Biochemist: A tyrosine stands out at this site, in a loop next to a histidine and close to a strand arginine. The target is a phage head closure protein from Bacteroides, possibly a single domain of it, and the binder is a nanobody.

Target: MQAGQLKDIIEFEKRELITNEFNEQMIEYHKCLTTKAQVEYSSGSRAIENNEMVVNYSPTFNIRYYHNINETMRIKFNNQYYRIVSIQPFKQYQYKRIITELINE

Starting nanobody: QVQLQESGGGLVQAGGSLRLSCAASGSIRSIIENGWYRQAPGKLRELVAAIDSGGSTHYADSVKGRFTISRDNAKNTVYLQMNSLKAEDTAVYYCNADIWDDRLGPDYWGQGTQVTVSS

How do they meet?

Structural biologist: Every structure and shift in binding here is computed, and none is confirmed by measurement. Numbering runs sequentially along each chain, without an antibody scheme. Target Y66 lies against binder L47, A50 and H58, while target R64 forms salt bridges with binder E33, D98 and D107.

Biochemist: In which direction does I32V, in the binder's CDR1, push binding?

Structural biologist: Downward, by prediction. I32 rests against target T35, and with valine the nanobody has no reliable placement. The missing methyl group may be needed to fill that space, but there are no new contacts to check this against. The starting design remains our template, the best so far, on which each variant is built.

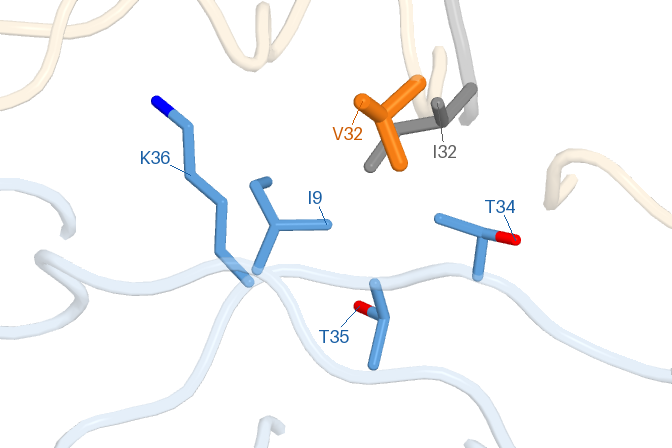
Binder change I32V near target I9, T34, T35 and K36, with the old side chain gray, the new one orange and target residues blue. In every panel, a dashed line is a polar contact in that particular model; the description keeps to bonds found in a majority of the models.

Biochemist: Could L104Y, in CDR3, weaken the interaction?

Structural biologist: Unlikely; predicted binding stays similar. Tyrosine lies against target K7 just as leucine does, so the ring seems to add little. Binder D107 loses its salt bridge to target R64, without an evident net cost. The template keeps leucine.

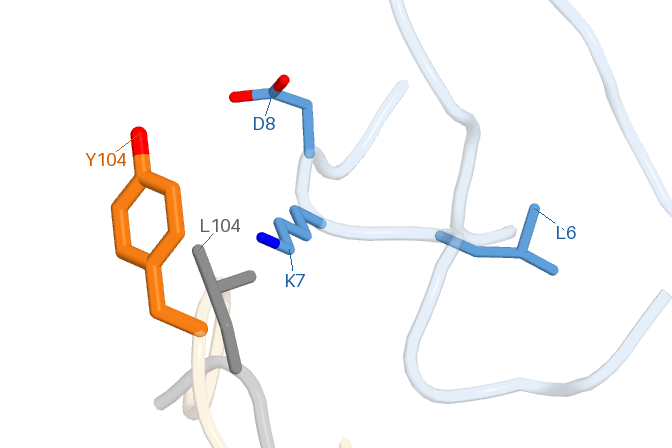
Binder change L104Y beside target L6, K7 and D8.

Biochemist: Does P106R, also in CDR3, sacrifice binding strength?

Structural biologist: No, predicted strength improves. Proline has no steady contact with the target, whereas arginine lies against target L6, and the nanobody shifts position. Binder H58 gains a hydrogen bond to the backbone of target Y66, binder N96 gains one to target R64, and binder G105 pairs backbone to backbone with target K7. Removing proline's rigid ring may let the loop settle along the target. P106R joins the template.

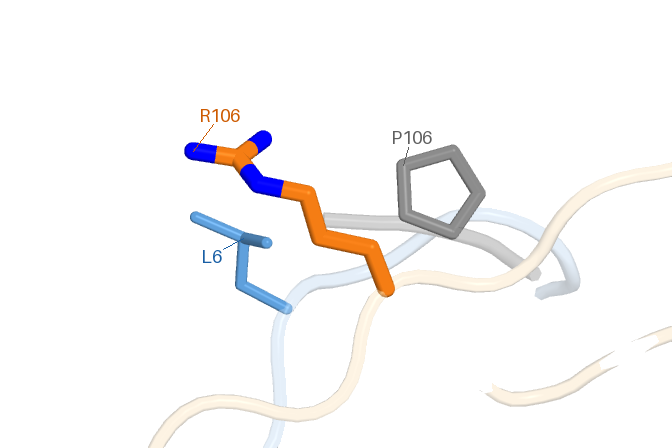
Binder change P106R beside target L6, with the old binder laid onto the new pose.

Biochemist: Which way does S53H, in CDR2, move binding?

Structural biologist: Sharply downward in the prediction. Serine sits against target T34 and hydrogen-bonds to its backbone. With histidine, no dependable arrangement of the complex emerges. A ring may simply be too large so close to the target's strand.

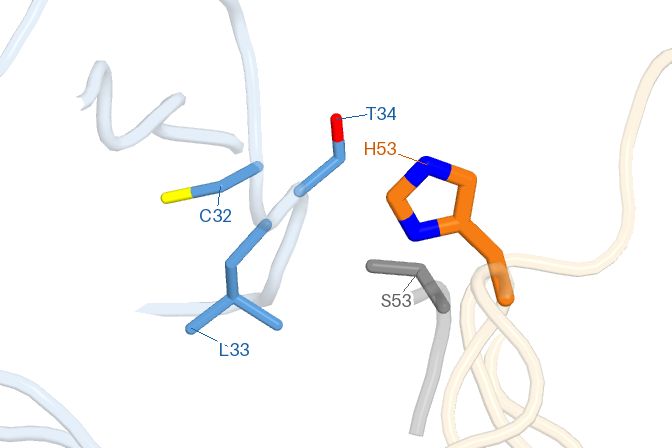
Binder change S53H near target C32, L33 and T34.

Biochemist: Could the smaller valine, S53V, weaken the interaction?

Structural biologist: Yes, it is expected to weaken it greatly. The nanobody's position is again uncertain. Valine has no hydroxyl to replace serine's bond to target T34, and its branched side chain still takes more room.

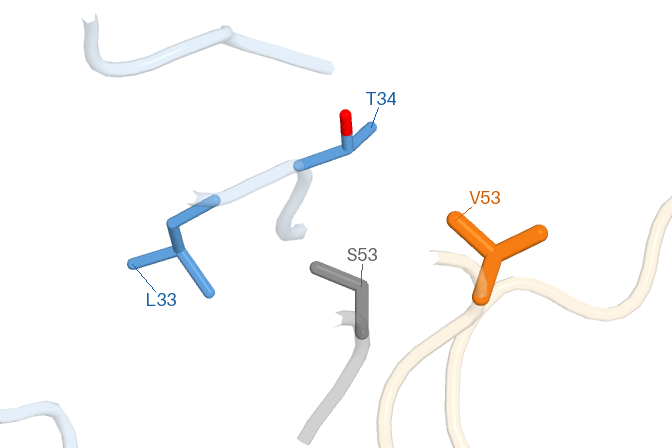
Binder change S53V beside target L33 and T34.

Biochemist: Does S53R cost binding strength?

Structural biologist: Yes, a great deal of predicted strength, and there is no trustworthy pose to inspect. Arginine can donate hydrogen bonds, so that ability alone seems insufficient. Taken together, these replacements suggest that the backbone of target T34 suits a small, short-reaching polar partner. Serine stays.

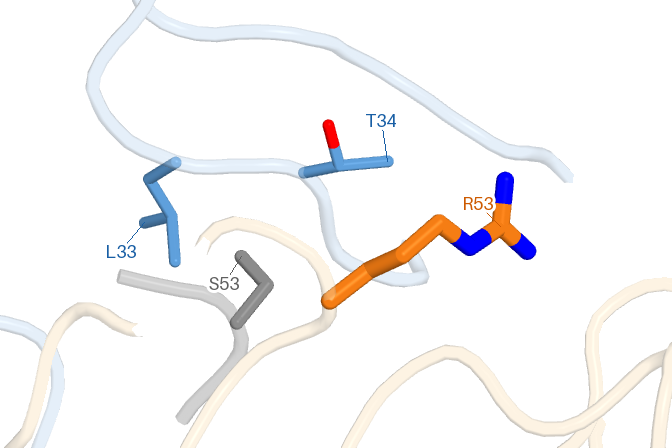
Binder change S53R beside target L33 and T34.

Biochemist: In which direction does E33D, in CDR1, push binding?

Structural biologist: Upward, as modelled. Glutamate hydrogen-bonds to target T35, Y66 and H67, leans on H67 and forms a salt bridge with R64. Aspartate keeps the bonds to Y66 and H67, gives up the other contacts and now rests against Y66. The shorter side chain may fit this loop more comfortably, although the contacts alone don't explain the gain. E33D is carried forward.

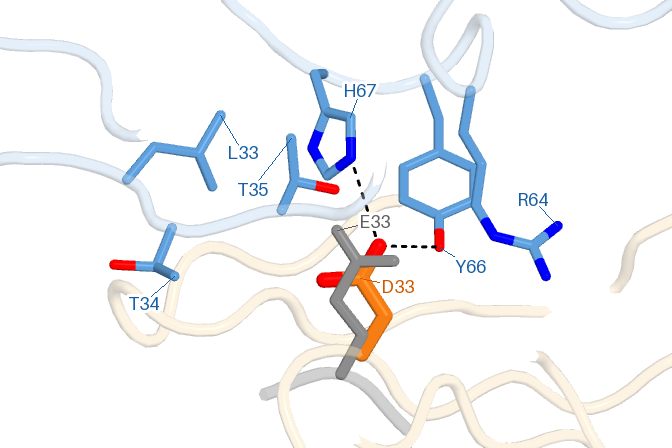
Binder change E33D among target L33, T34, T35, R64, Y66 and H67.

Biochemist: Could G105Y, in CDR3, loosen the interaction?

Structural biologist: Yes, weaker binding is predicted. Tyrosine reaches target I9 and K36, but glycine's backbone pairing with target K7 disappears, and binder W100 loses touch with target T34. Glycine probably allows a close approach of the main chains that is worth more than the added packing. The template keeps it.

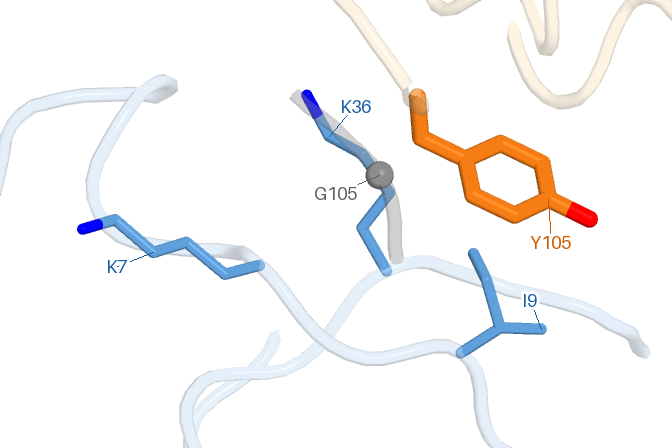
Binder change G105Y near target K7, I9 and K36.

Biochemist: Does D52N, in CDR2, sacrifice strength?

Structural biologist: Yes, computed strength falls. Aspartate lies against target L33; asparagine keeps that contact and adds packing and a hydrogen bond with target H67. However, binder D33 trades its hydrogen bond to target Y66 for one to T35. An apparent local gain may be outweighed by disturbing a neighbour.

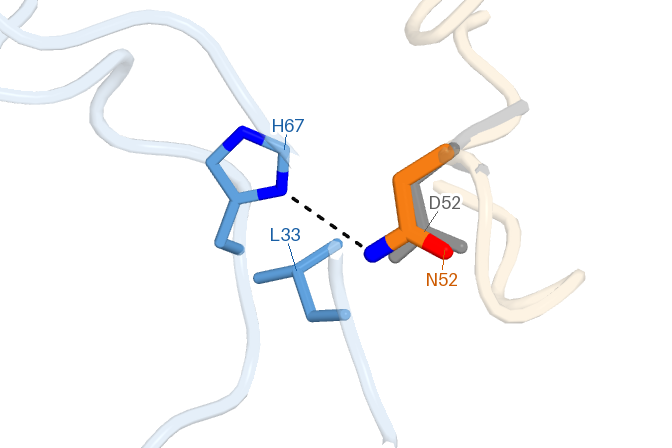
Binder change D52N beside target L33 and H67.

Biochemist: And where does D52G take binding?

Structural biologist: Downward too, by prediction. Glycine loses target L33 and only grazes H67. Binder L47 picks up target Y65, but binder D33 again switches its bond from target Y66 to T35, and also stops resting on Y66. Both replacements remove a negative charge and redirect D33, suggesting that aspartate helps organize this polar patch. D52 stays.

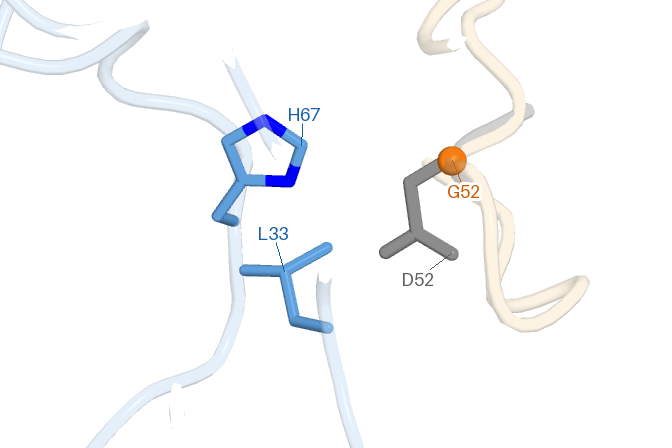
Binder change D52G beside target L33 and H67.

Biochemist: Could W100T, in CDR3, weaken the interaction?

Structural biologist: Unlikely; it is predicted to strengthen it greatly. Tryptophan touches target I9 and T34, while threonine touches only I9. Binder I32 now reaches target T34, and new backbone hydrogen bonds join binder R103 to target I9 and binder W109 to target Q2. Binder D33 does lose its bond to target H67. My inference is that removing the bulky ring lets CDR3 lie closer along the target's main chain. W100T enters the template.

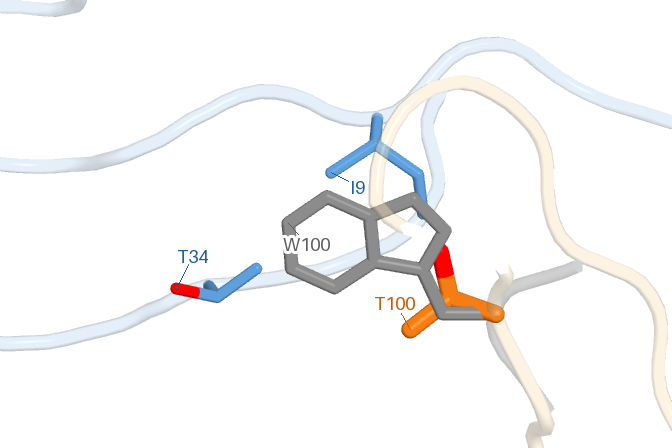
Binder change W100T beside target I9 and T34.

Biochemist: Does H58Y, in CDR2, give up any strength?

Structural biologist: No, modelled strength is preserved. Either ring lies against target Y66. Tyrosine lacks histidine's hydrogen bond to that residue's backbone, but binder D33 and D52 both gain bonds to target H67, which may compensate. The template retains histidine.

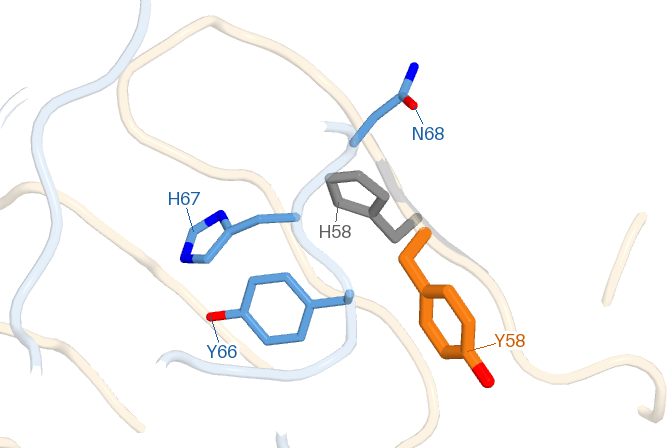
Binder change H58Y near target Y66, H67 and N68.

Biochemist: With T100 in the template, which way does G105Y push binding?

Structural biologist: Steeply downward, the prediction says. Tyrosine contacts target L6, K7 and K36 and even hydrogen-bonds to the K7 backbone, but glycine's main-chain pairing is gone. So are the links from binder R103 to target I9 and binder N96 to target R64, and the packing of binder S53 against target T34.

A new salt bridge from binder D33 to target R64 and a hydrogen bond from binder D52 to target H67 apparently cannot make up for this. A closely paired loop may have more to lose from added bulk, so glycine remains.

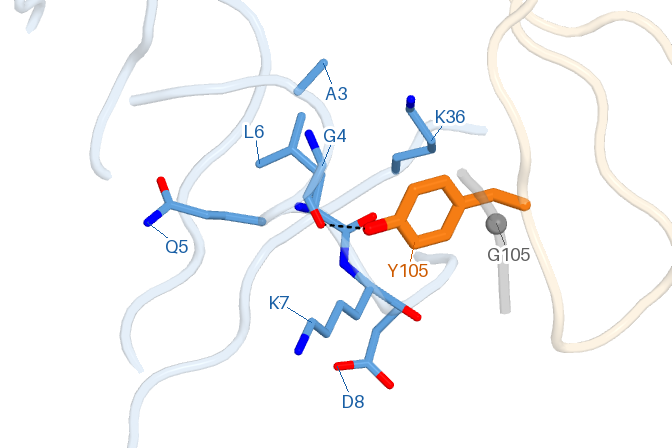
Binder change G105Y among target A3, G4, Q5, L6, K7, D8 and K36.

Biochemist: Could D102G, in CDR3, weaken binding?

Structural biologist: Unlikely; it is expected to stay similar. Aspartate and glycine both merely brush target I9. Binder D107 gains contact with target K36, with no clear benefit, and the template is unchanged.

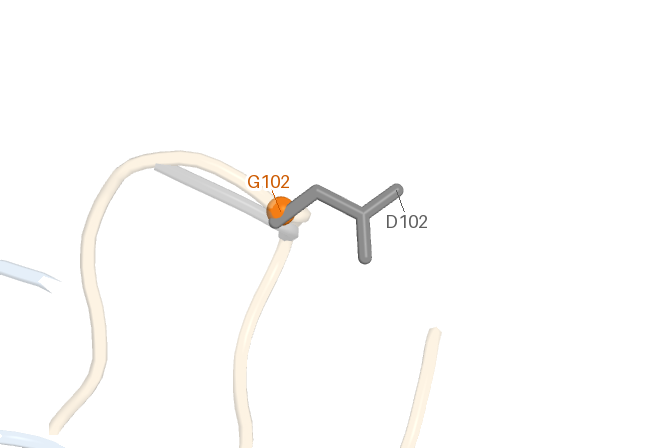
Binder change D102G, with no target residue close enough to be drawn.

Biochemist: Does Y108F, in CDR3, sacrifice strength?

Structural biologist: No, predicted strength holds. Tyrosine rests against target M1 and A3, and phenylalanine keeps only A3. The hydroxyl and the contact with M1 appear dispensable, but removing them brings no advantage, so tyrosine stays.

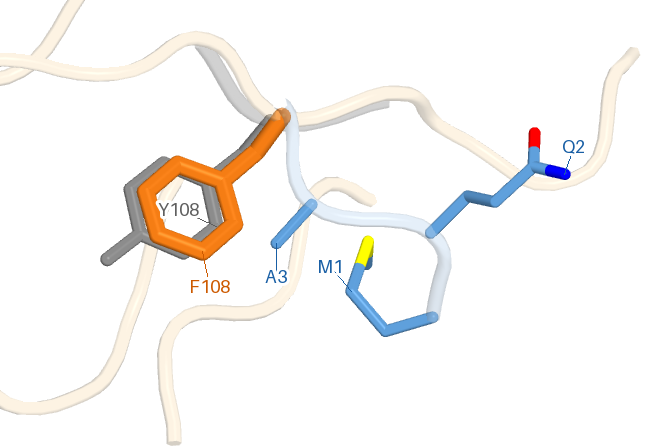
Binder change Y108F near target M1, Q2 and A3.

Biochemist: In which direction does D102E move binding?

Structural biologist: Neither way; computed binding stays about level. The longer acid still only skims target I9, and binder D107 again gains contact with target K36. Since glycine fares similarly, neither length nor charge seems important here. The template keeps aspartate.

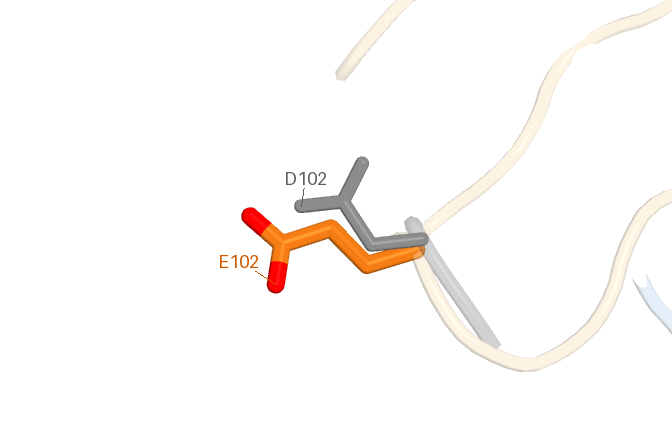
Binder change D102E, with no target residue near enough to be drawn.

Biochemist: Which design comes out best overall?

Structural biologist: The one carrying E33D, W100T and P106R. It is predicted to bind far better than the starting nanobody, and its interface is modelled with confidence.

Final nanobody: QVQLQESGGGLVQAGGSLRLSCAASGSIRSIIDNGWYRQAPGKLRELVAAIDSGGSTHYADSVKGRFTISRDNAKNTVYLQMNSLKAEDTAVYYCNADITDDRLGRDYWGQGTQVTVSS

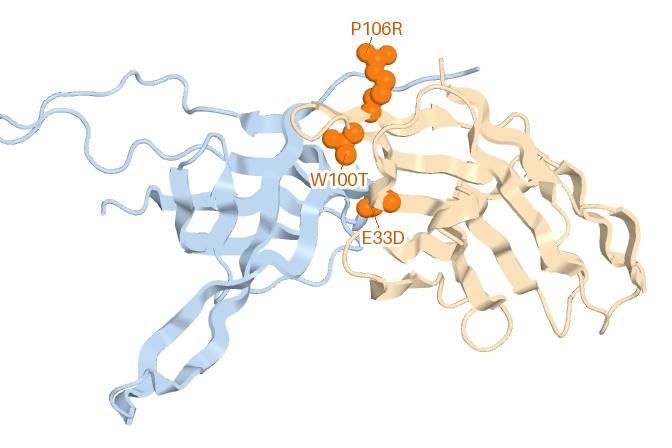
The whole final complex, with the target pale blue, the binder pale orange and the side chains changed by E33D, W100T and P106R as orange spheres.

Biochemist: So what does this target want from a binder?

Structural biologist: The predictions favor a CDR3 that pairs its backbone with the target's N-terminal stretch. Binder R103, G105, D107 and the adjoining framework W109 bond to target I9, K7, G4 and Q2, respectively. That arrangement goes with compact threonine at binder position 100, glycine at 105 and arginine in place of proline at 106. Alongside it, the binder's acidic D98 and D107 meet target K36 and R64.

Target Y66 is surrounded by binder D33, L47, A50 and H58. In that region the predictions favor aspartate at binder positions 33 and 52, isoleucine over valine at 32, and serine at 53 against the backbone of target T34. Binder positions 58, 102, 104 and 108 tolerate the replacements tried. The predictions argue against larger side chains at 53, tyrosine at 105 and removing the acid at 52, even where a replacement makes new contacts of its own.